User: What surface does this minibinder cover on its target, a DUF7659 family protein from Vibrio?

Target: MKYLSDYTNDAMSTLFEKTGTFFAFSQEQFQEQAKEKAKYVSCGNGMYCQSEHIETLKTEYPTIIKNARELDLKENGESAIIRRELFNHECFYTNDIEEVVERLEPYGISEESIFNKFKEIRSKEDV

Starting binder: NPPAFNPDDLEAFDPEEVGEGVDFEAQQTPFAREFLRENAGKGLSPRELVEKYREAFFRYVASQ

This is the structural model for those sequences.
Amino acid sequence: MKYLSDYTNDAMSTLFEKTGTFFAFSQEQFQEQAKEKAKYVSCGNGMYCQSEHIETLKTEYPTIIKNARELDLKENGESAIIRRELFNHECFYTNDIEEVVERLEPYGISEESIFNKFKEIRSKEDV
Amino acid sequence: NPPAFNPDDLEAFDPEEVGEGVDFEAQQTPFAREFLRENAGKGLSPRELVEKYREAFFRYVASQ
Repeated sequence: MKYLSDYTNDAMSTLFEKTGTFFAFSQEQFQEQAKEKAKYVSCGNGMYCQSEHIETLKTEYPTIIKNARELDLKENGESAIIRRELFNHECFYTNDIEEVVERLEPYGISEESIFNKFKEIRSKEDV
Repeated sequence: NPPAFNPDDLEAFDPEEVGEGVDFEAQQTPFAREFLRENAGKGLSPRELVEKYREAFFRYVASQ
């Protein structure tokens, strides 16, 4: 099963190159990556983007993530995605599905579907 | 949920002005702090650390 990032890496890299976006946690890291005479905006999470391209980043970034979720659903299906997330977040160890519910809300996958799959796997796979 | 990408909190920088005027620690989120903590002492160069963070960030936002 692919991670969602496998659907997004090329698009995100292209967007970062197009908008002059990069990560930095120190002045040294910032100065190594910043273009001379360009102006930058802080985007949070250590992310900096050229001021003239910030609207492009703001518009295209969410679209890339949305499209990747659509591809994930098309290629894998709801049931497989729920199973993937339940194991990735160790829900059978913690007996708690809340993080998966939050994670899959943008997919349009209901808490009921997640809980039903959780019960099914627990019963059938003795987890 | 995608990471907290809030355009209203954005600030323009001139690279020559970034030094003392930017609080790089204030830019850190729980995700960034955990990453930096996990990779402390591994002997990564500043560039290697940023490159590794970029890959971790792309996986993180995709899994939000």

Advisor: It covers a largely hydrophobic surface of strands, loops and flanking helices, including target Phe23, Phe25, Phe30, Cys43 and Met47. The binder meets it mainly with a long N-terminal loop and its first and third helices. Every structure and binding outcome here is computed, not measured. Residues belong to the binder unless described as the target's.

User: Is the F13I+Y53F design predicted to be a stronger binder?

Advisor: No, it is predicted to bind about as well as the start, which stays. Ile13 keeps target Ser42 but loses target Tyr40, Val41 and Tyr48, while Phe53 lacks the hydroxyl that bonds to target Asn45. The contacts don't explain why this costs so little.

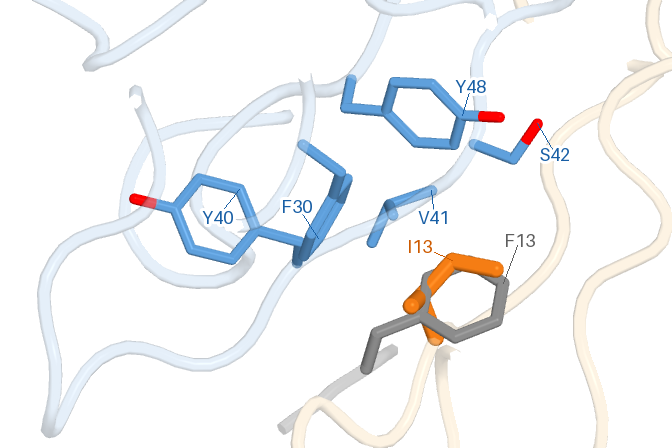
F13I near target Tyr40, Ser42 and Tyr48, with the old side chain gray, the new one orange and target residues blue. Throughout, dashed lines are the polar contacts of just the one model drawn; the text goes by what most predictions agree on, which may be fewer bonds.

User: How does F5Y+F24M+P46E+R54H fare against the best design so far?

Advisor: It fares far worse in the prediction, with no reliable placement on the target. The replaced residues include Phe5, against target Met47, Phe24, against target Phe25, and Arg54, hydrogen-bonded to target Ser13. No single mutation can be blamed.

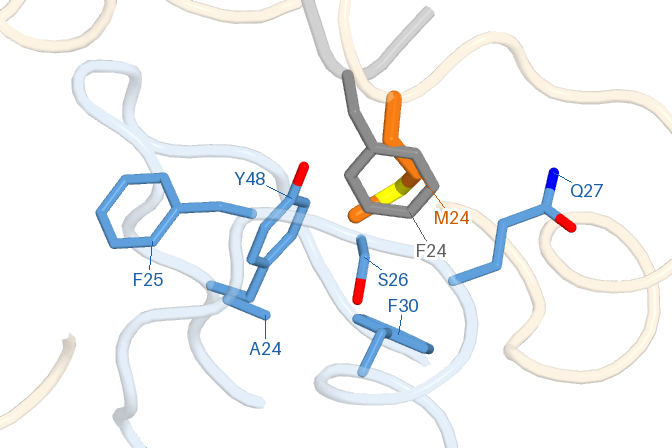
F24M near target Phe25, Phe30 and Tyr48.

User: After F5Y+F24H+Q27L+R47V, does the modelled binder attach better?

Advisor: No, it is predicted to attach far less well, and its position is uncertain. Leucine cannot make Gln27's side-chain hydrogen bond to target Ser42, and Tyr5 and His24 bring polar groups to hydrophobic patches. Any of these might contribute.

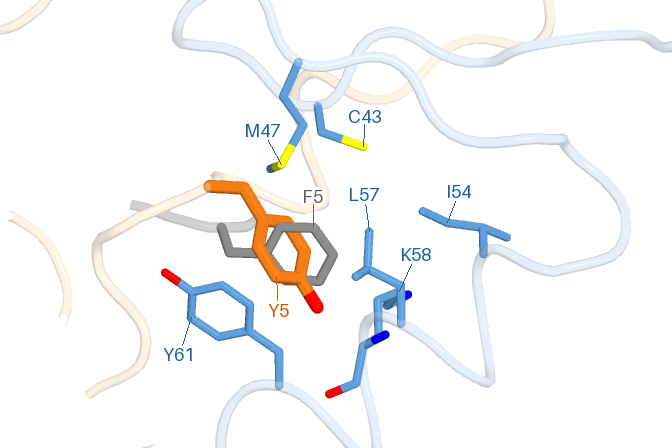
F5Y near target Cys43, Met47 and Leu57.

User: Does A4T+F5E+V18I+F58I favour binding or disfavour it?

Advisor: The prediction disfavours it. Glu5 leaves the patch around target Cys43, Met47 and Leu57 for target Gly44, plausibly because a charge suits that patch poorly. Ile18 gains neighbours, Ile58 still meets target Met12 and Phe16, and Thr4 makes no lasting contact.

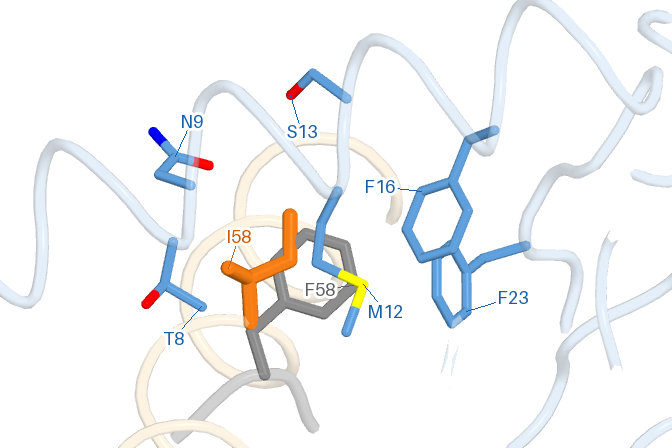
F58I near target Asn9, Met12 and Phe16.

User: So if I introduce F5I, does predicted binding go down?

Advisor: No, it is predicted to go up, making this the best design so far. Ile5 keeps target Cys43, Met47 and Leu57 and trades target Lys58 for target Tyr61. A branched hydrophobic side chain seems to fit here better than a ring.

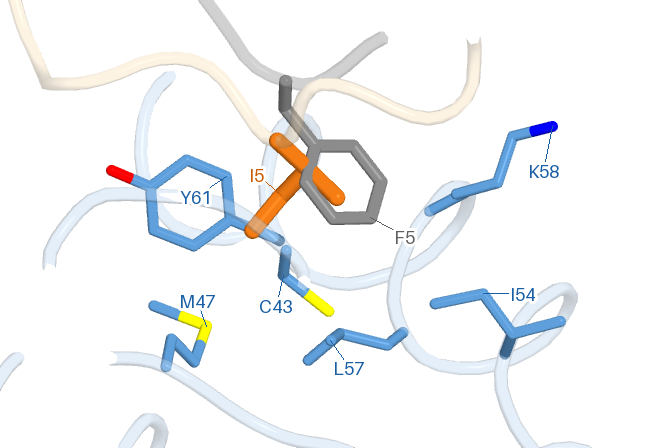
F5I near target Cys43, Met47, Leu57 and Tyr61.

User: How does adding V61L alter the interaction?

Advisor: The predicted interaction is greatly diminished, so Val61 stays. Valine rests on target Ile65, whereas leucine meets target Tyr61, which Ile5 then loses. The longer side chain may compete with Ile5 for that ring.

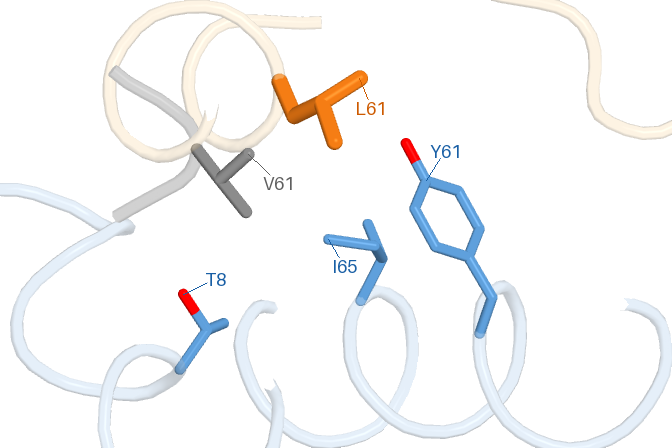
V61L near target Tyr61 and Ile65.

User: Is P7F+V50L expected to give a stronger binder?

Advisor: Yes, stronger in the prediction, and both mutations are carried forward. Pro7 has no lasting contact at this stage, but Phe7 lies against target Ile54, Leu57 and Lys58. Leu50 keeps target Phe23 and Gln29 and reaches target Phe25. Both probably bury more hydrophobic surface, though their shares are unclear.

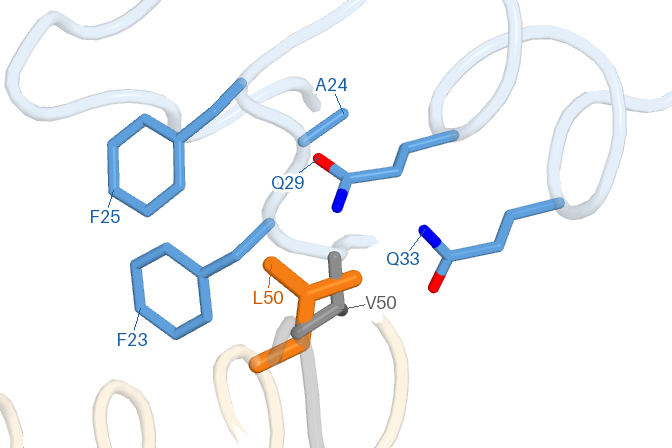
V50L near target Phe23, Phe25 and Gln29.

User: How does A12D+L50V fare against that design?

Advisor: It is predicted to fare worse and is dropped. The shorter Val50 loses target Phe25, and Asp12 gives up alanine's contact with target Lys39. This fits a benefit from leucine's reach without isolating it.

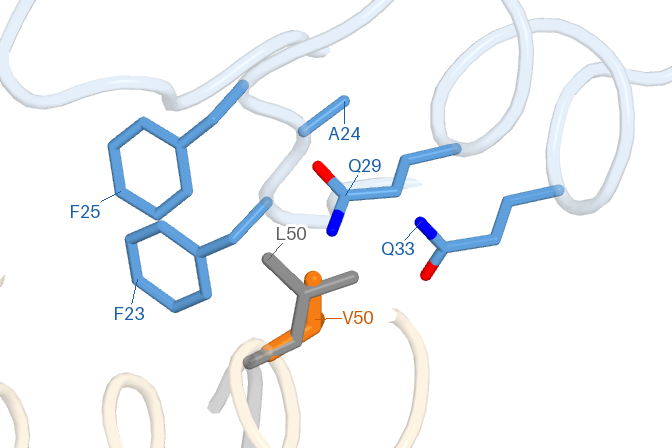
L50V near target Phe23, Phe25 and Gln29.

User: After F7L+F13M, does the binder attach better?

Advisor: No, it is modelled to attach far less well. Leu7 touches target Cys43 but loses target Ile54 and Leu57. Met13 keeps the backbone hydrogen bond to target Tyr40 but not Phe13's packing among target Phe30, Tyr40, Val41 and Tyr48. Either missing ring could matter.

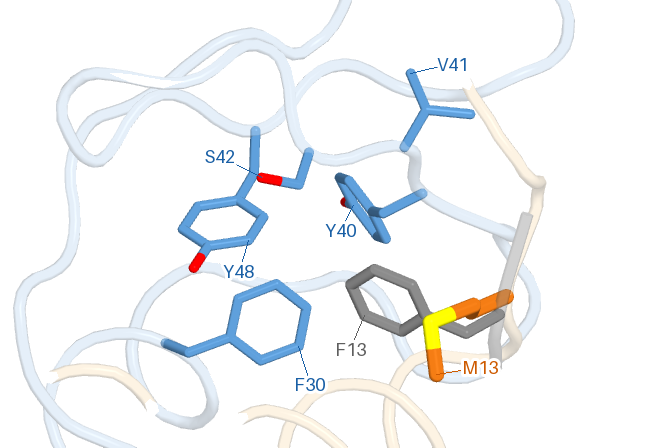
F13M near target Phe30, Tyr40 and Tyr48.

User: Does D14N+F57M favour binding or disfavour it?

Advisor: It strongly disfavours predicted binding, leaving no dependable model of the complex. Asn14 lacks the charge for Asp14's salt bridge to target Lys39, and Met57 replaces a ring seated against target Phe23, Asn45 and Met47.

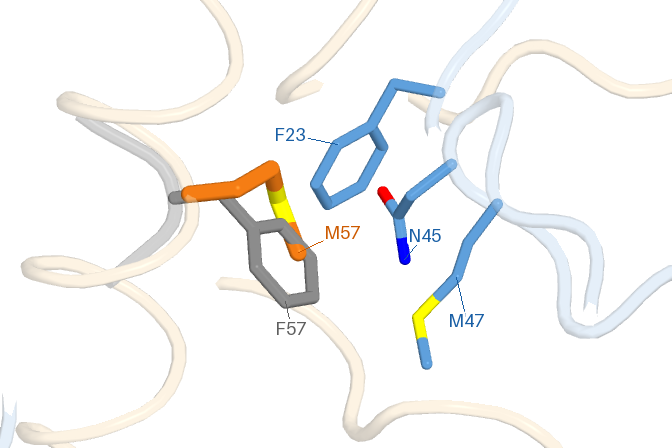
F57M near target Phe23, Asn45 and Met47.

User: If I introduce F13L+A32G+F58A+A62V, does binding go down?

Advisor: Yes, predicted binding drops sharply. Ala58 keeps target Met12 but loses target Asn9 and Phe16, and Val62 moves from target Leu4 and Ser5 to target Thr8 and Ala68. Leu13 retains Phe13's partners. Lost packing may be responsible, and Gly32 could also loosen its helix.

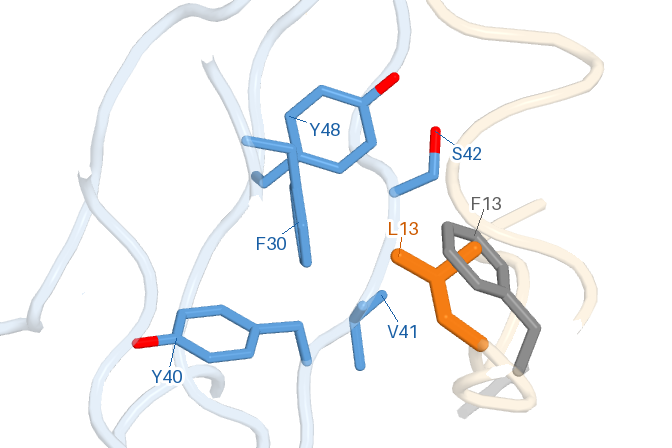
F13L near target Phe30, Tyr40 and Tyr48, with the old binder laid onto the new pose.

User: How does F57Y alter the interaction?

Advisor: The computed interaction is greatly diminished. Tyr57 touches the same target Phe23, Asn45 and Met47, while the binder loop loses bonds to target Cys43 and Lys39. The added hydroxyl may be poorly accommodated in this mostly nonpolar site, though the local contacts don't show why.

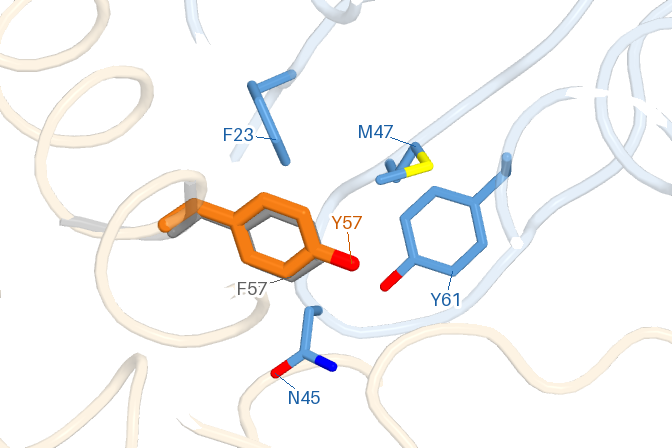
F57Y near target Phe23, Met47 and Tyr61.

User: Is the F13L+D14E+R47Q+A62P design a stronger binder?

Advisor: No, it is predicted to be far weaker. Leu13 loses target Val41, and Glu14 loses target Lys39. Pro62 gives up a backbone hydrogen bond to target Arg103 and may distort the third helix. Gln47's new hydrogen bond to target Glu32 does not compensate.

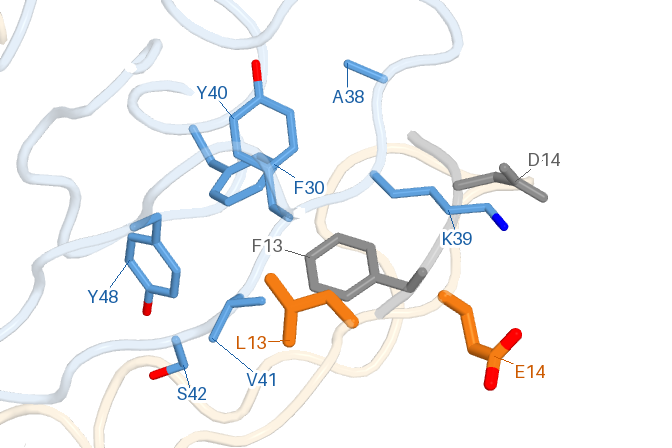
F13L+D14E near target Lys39, Tyr40 and Val41.

User: How does F7L+V18A+Y53F+R54Y fare?

Advisor: It fares far worse in the prediction, and no trustworthy arrangement emerges. Positions 7 and 18 shrink, and the side chains bonding to target Asn45 and Ser13, Tyr53 and Arg54, are replaced. Their effects cannot be separated.

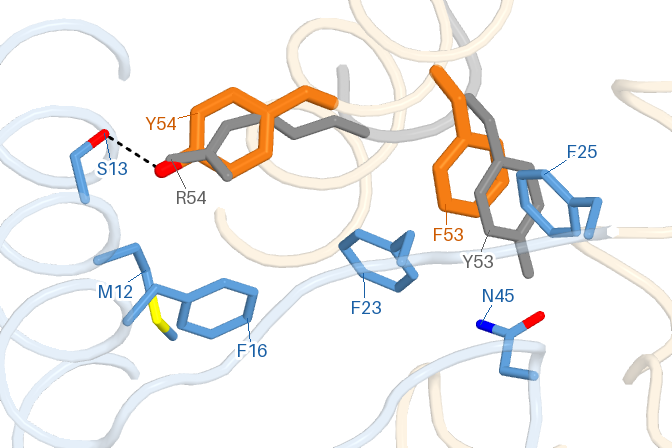
Y53F+R54Y near target Ser13, Phe23 and Asn45.

User: After F57H+S63E, does the binder attach better?

Advisor: No, it is expected to attach far less well. His57 keeps target Phe23 and hydrogen-bonds to target Tyr61 but leaves target Asn45 and Met47. Glu63 preserves the backbone bond to target Arg103. Together with the methionine and tyrosine designs, this suggests position 57 needs a nonpolar ring.

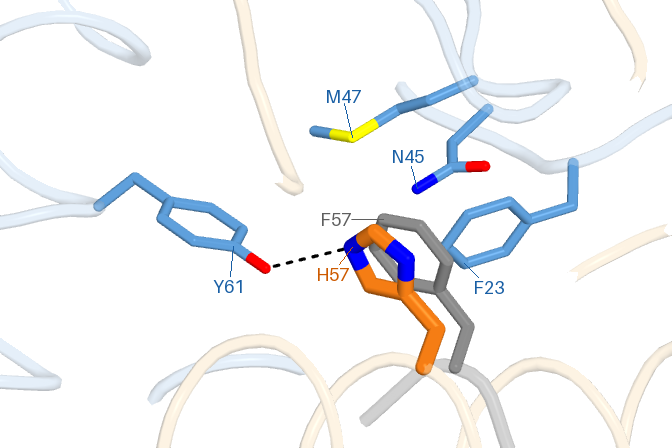
F57H near target Phe23, Met47 and Tyr61.

User: Does D14T favour binding or disfavour it?

Advisor: Neither, it seems from the prediction, so the best design so far is unchanged. Thr14 still rests against target Lys39 without the salt bridge, suggesting that this charge pair is dispensable.

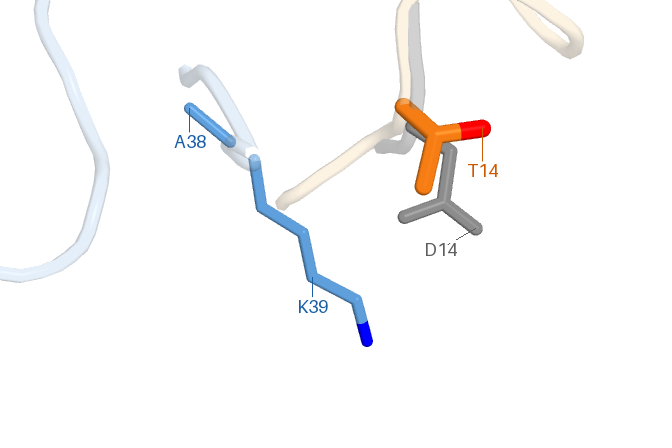
D14T near target Ala38 and Lys39.

User: If I introduce N6S+D9N+D14T+F24L, does binding go down?

Advisor: No, predicted binding goes up, and all four mutations are kept. Ser6 retains the backbone bond to target Cys43, Asn9 grazes target Val41 and Ser42, and Thr14 stays on target Lys39. Leu24 gives up Phe24's contacts around target Phe25, Phe30 and Tyr48, a patch Val22 covers in this design. Pro15 gains target Phe30, and Val18 bonds to target Gln27. The region may settle into a better fit, but no single mutation earns the credit.

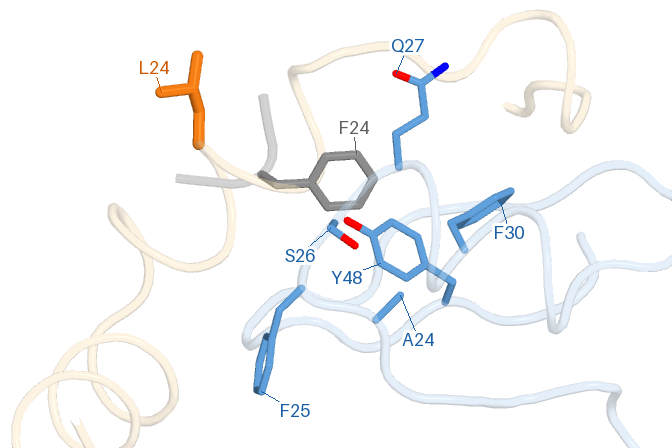
F24L near target Phe25, Phe30 and Tyr48.

User: How does F7Y+R59G+V61E+S63V alter the interaction?

Advisor: The modelled interaction is greatly diminished. Tyr7 keeps only target Lys58, losing target Ile54, Leu57 and Tyr61. Glu61 leaves target Tyr61 for target Tyr3 and Ser5, Gly59 trades target Ser5 for target Arg103, and Val63 sits free. Added polarity at hydrophobic sites is a plausible cause.

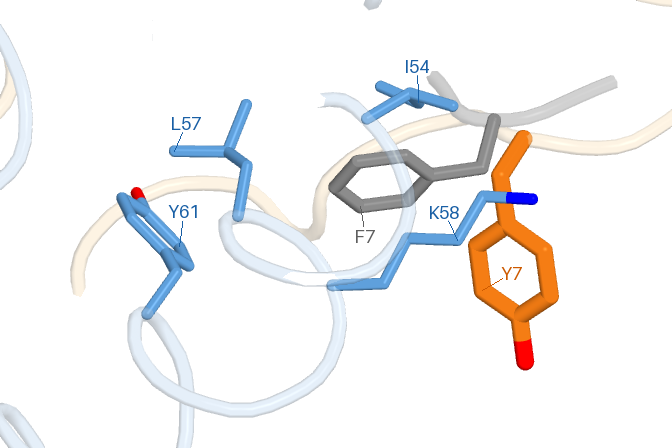
F7Y near target Ile54, Leu57 and Lys58.

User: Is the E11Q+R54A design a stronger binder?

Advisor: No, it is predicted to be far weaker. Position 11 only brushes target Tyr40 and Val41 either way. Ala54 still touches target Phe23 but loses the hydrogen bond to target Ser13, making it the likelier, though unproven, cause.

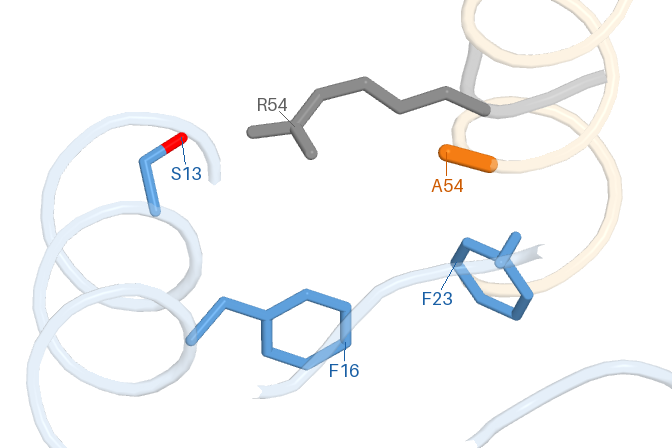
R54A near target Ser13, Phe16 and Phe23.

User: Which design is best overall, and what does this target want from a binder?

Advisor: The best carries F5I+N6S+P7F+D9N+D14T+F24L+V50L. It is predicted to bind far better than the start, with a confidently modelled interface.

Final binder: NPPAISFDNLEAFTPEEVGEGVDLEAQQTPFAREFLRENAGKGLSPRELLEKYREAFFRYVASQ

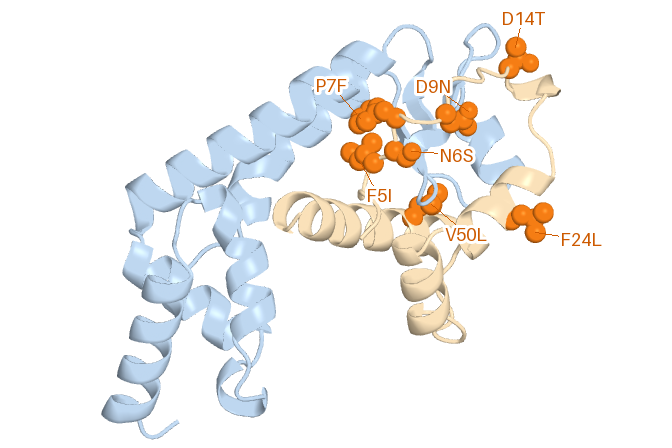
The final complex, with the target pale blue, the binder pale orange and side chains that differ from the start as orange spheres.

The predictions favour hydrophobic anchors along the binder loop: isoleucine at 5 against target Cys43, Met47 and Tyr61, and phenylalanine at 7 against target Ile54 and Leu57. Backbone hydrogen bonds from Ser6 and Phe13 tie the loop to the target's strands. Phe13 and Val22 cover target Phe30 and Tyr48, although one design loses the ring at 13 at little cost. Position 14 needs no charge, and position 24 needs no ring.

On the third helix, the predictions favour Leu50 reaching target Phe25, Arg54 bonding to target Ser13, Phe57 on target Phe23 and Met47, Phe58 on target Met12 and Phe16, and a compact valine at 61. The clearest things to avoid are tyrosine at 57 and leucine at 61, each tested alone. Combined mutations also argue, less directly, against polar groups at 5, 7 and 61, smaller side chains at 7, 50 and 58, and replacing Arg54.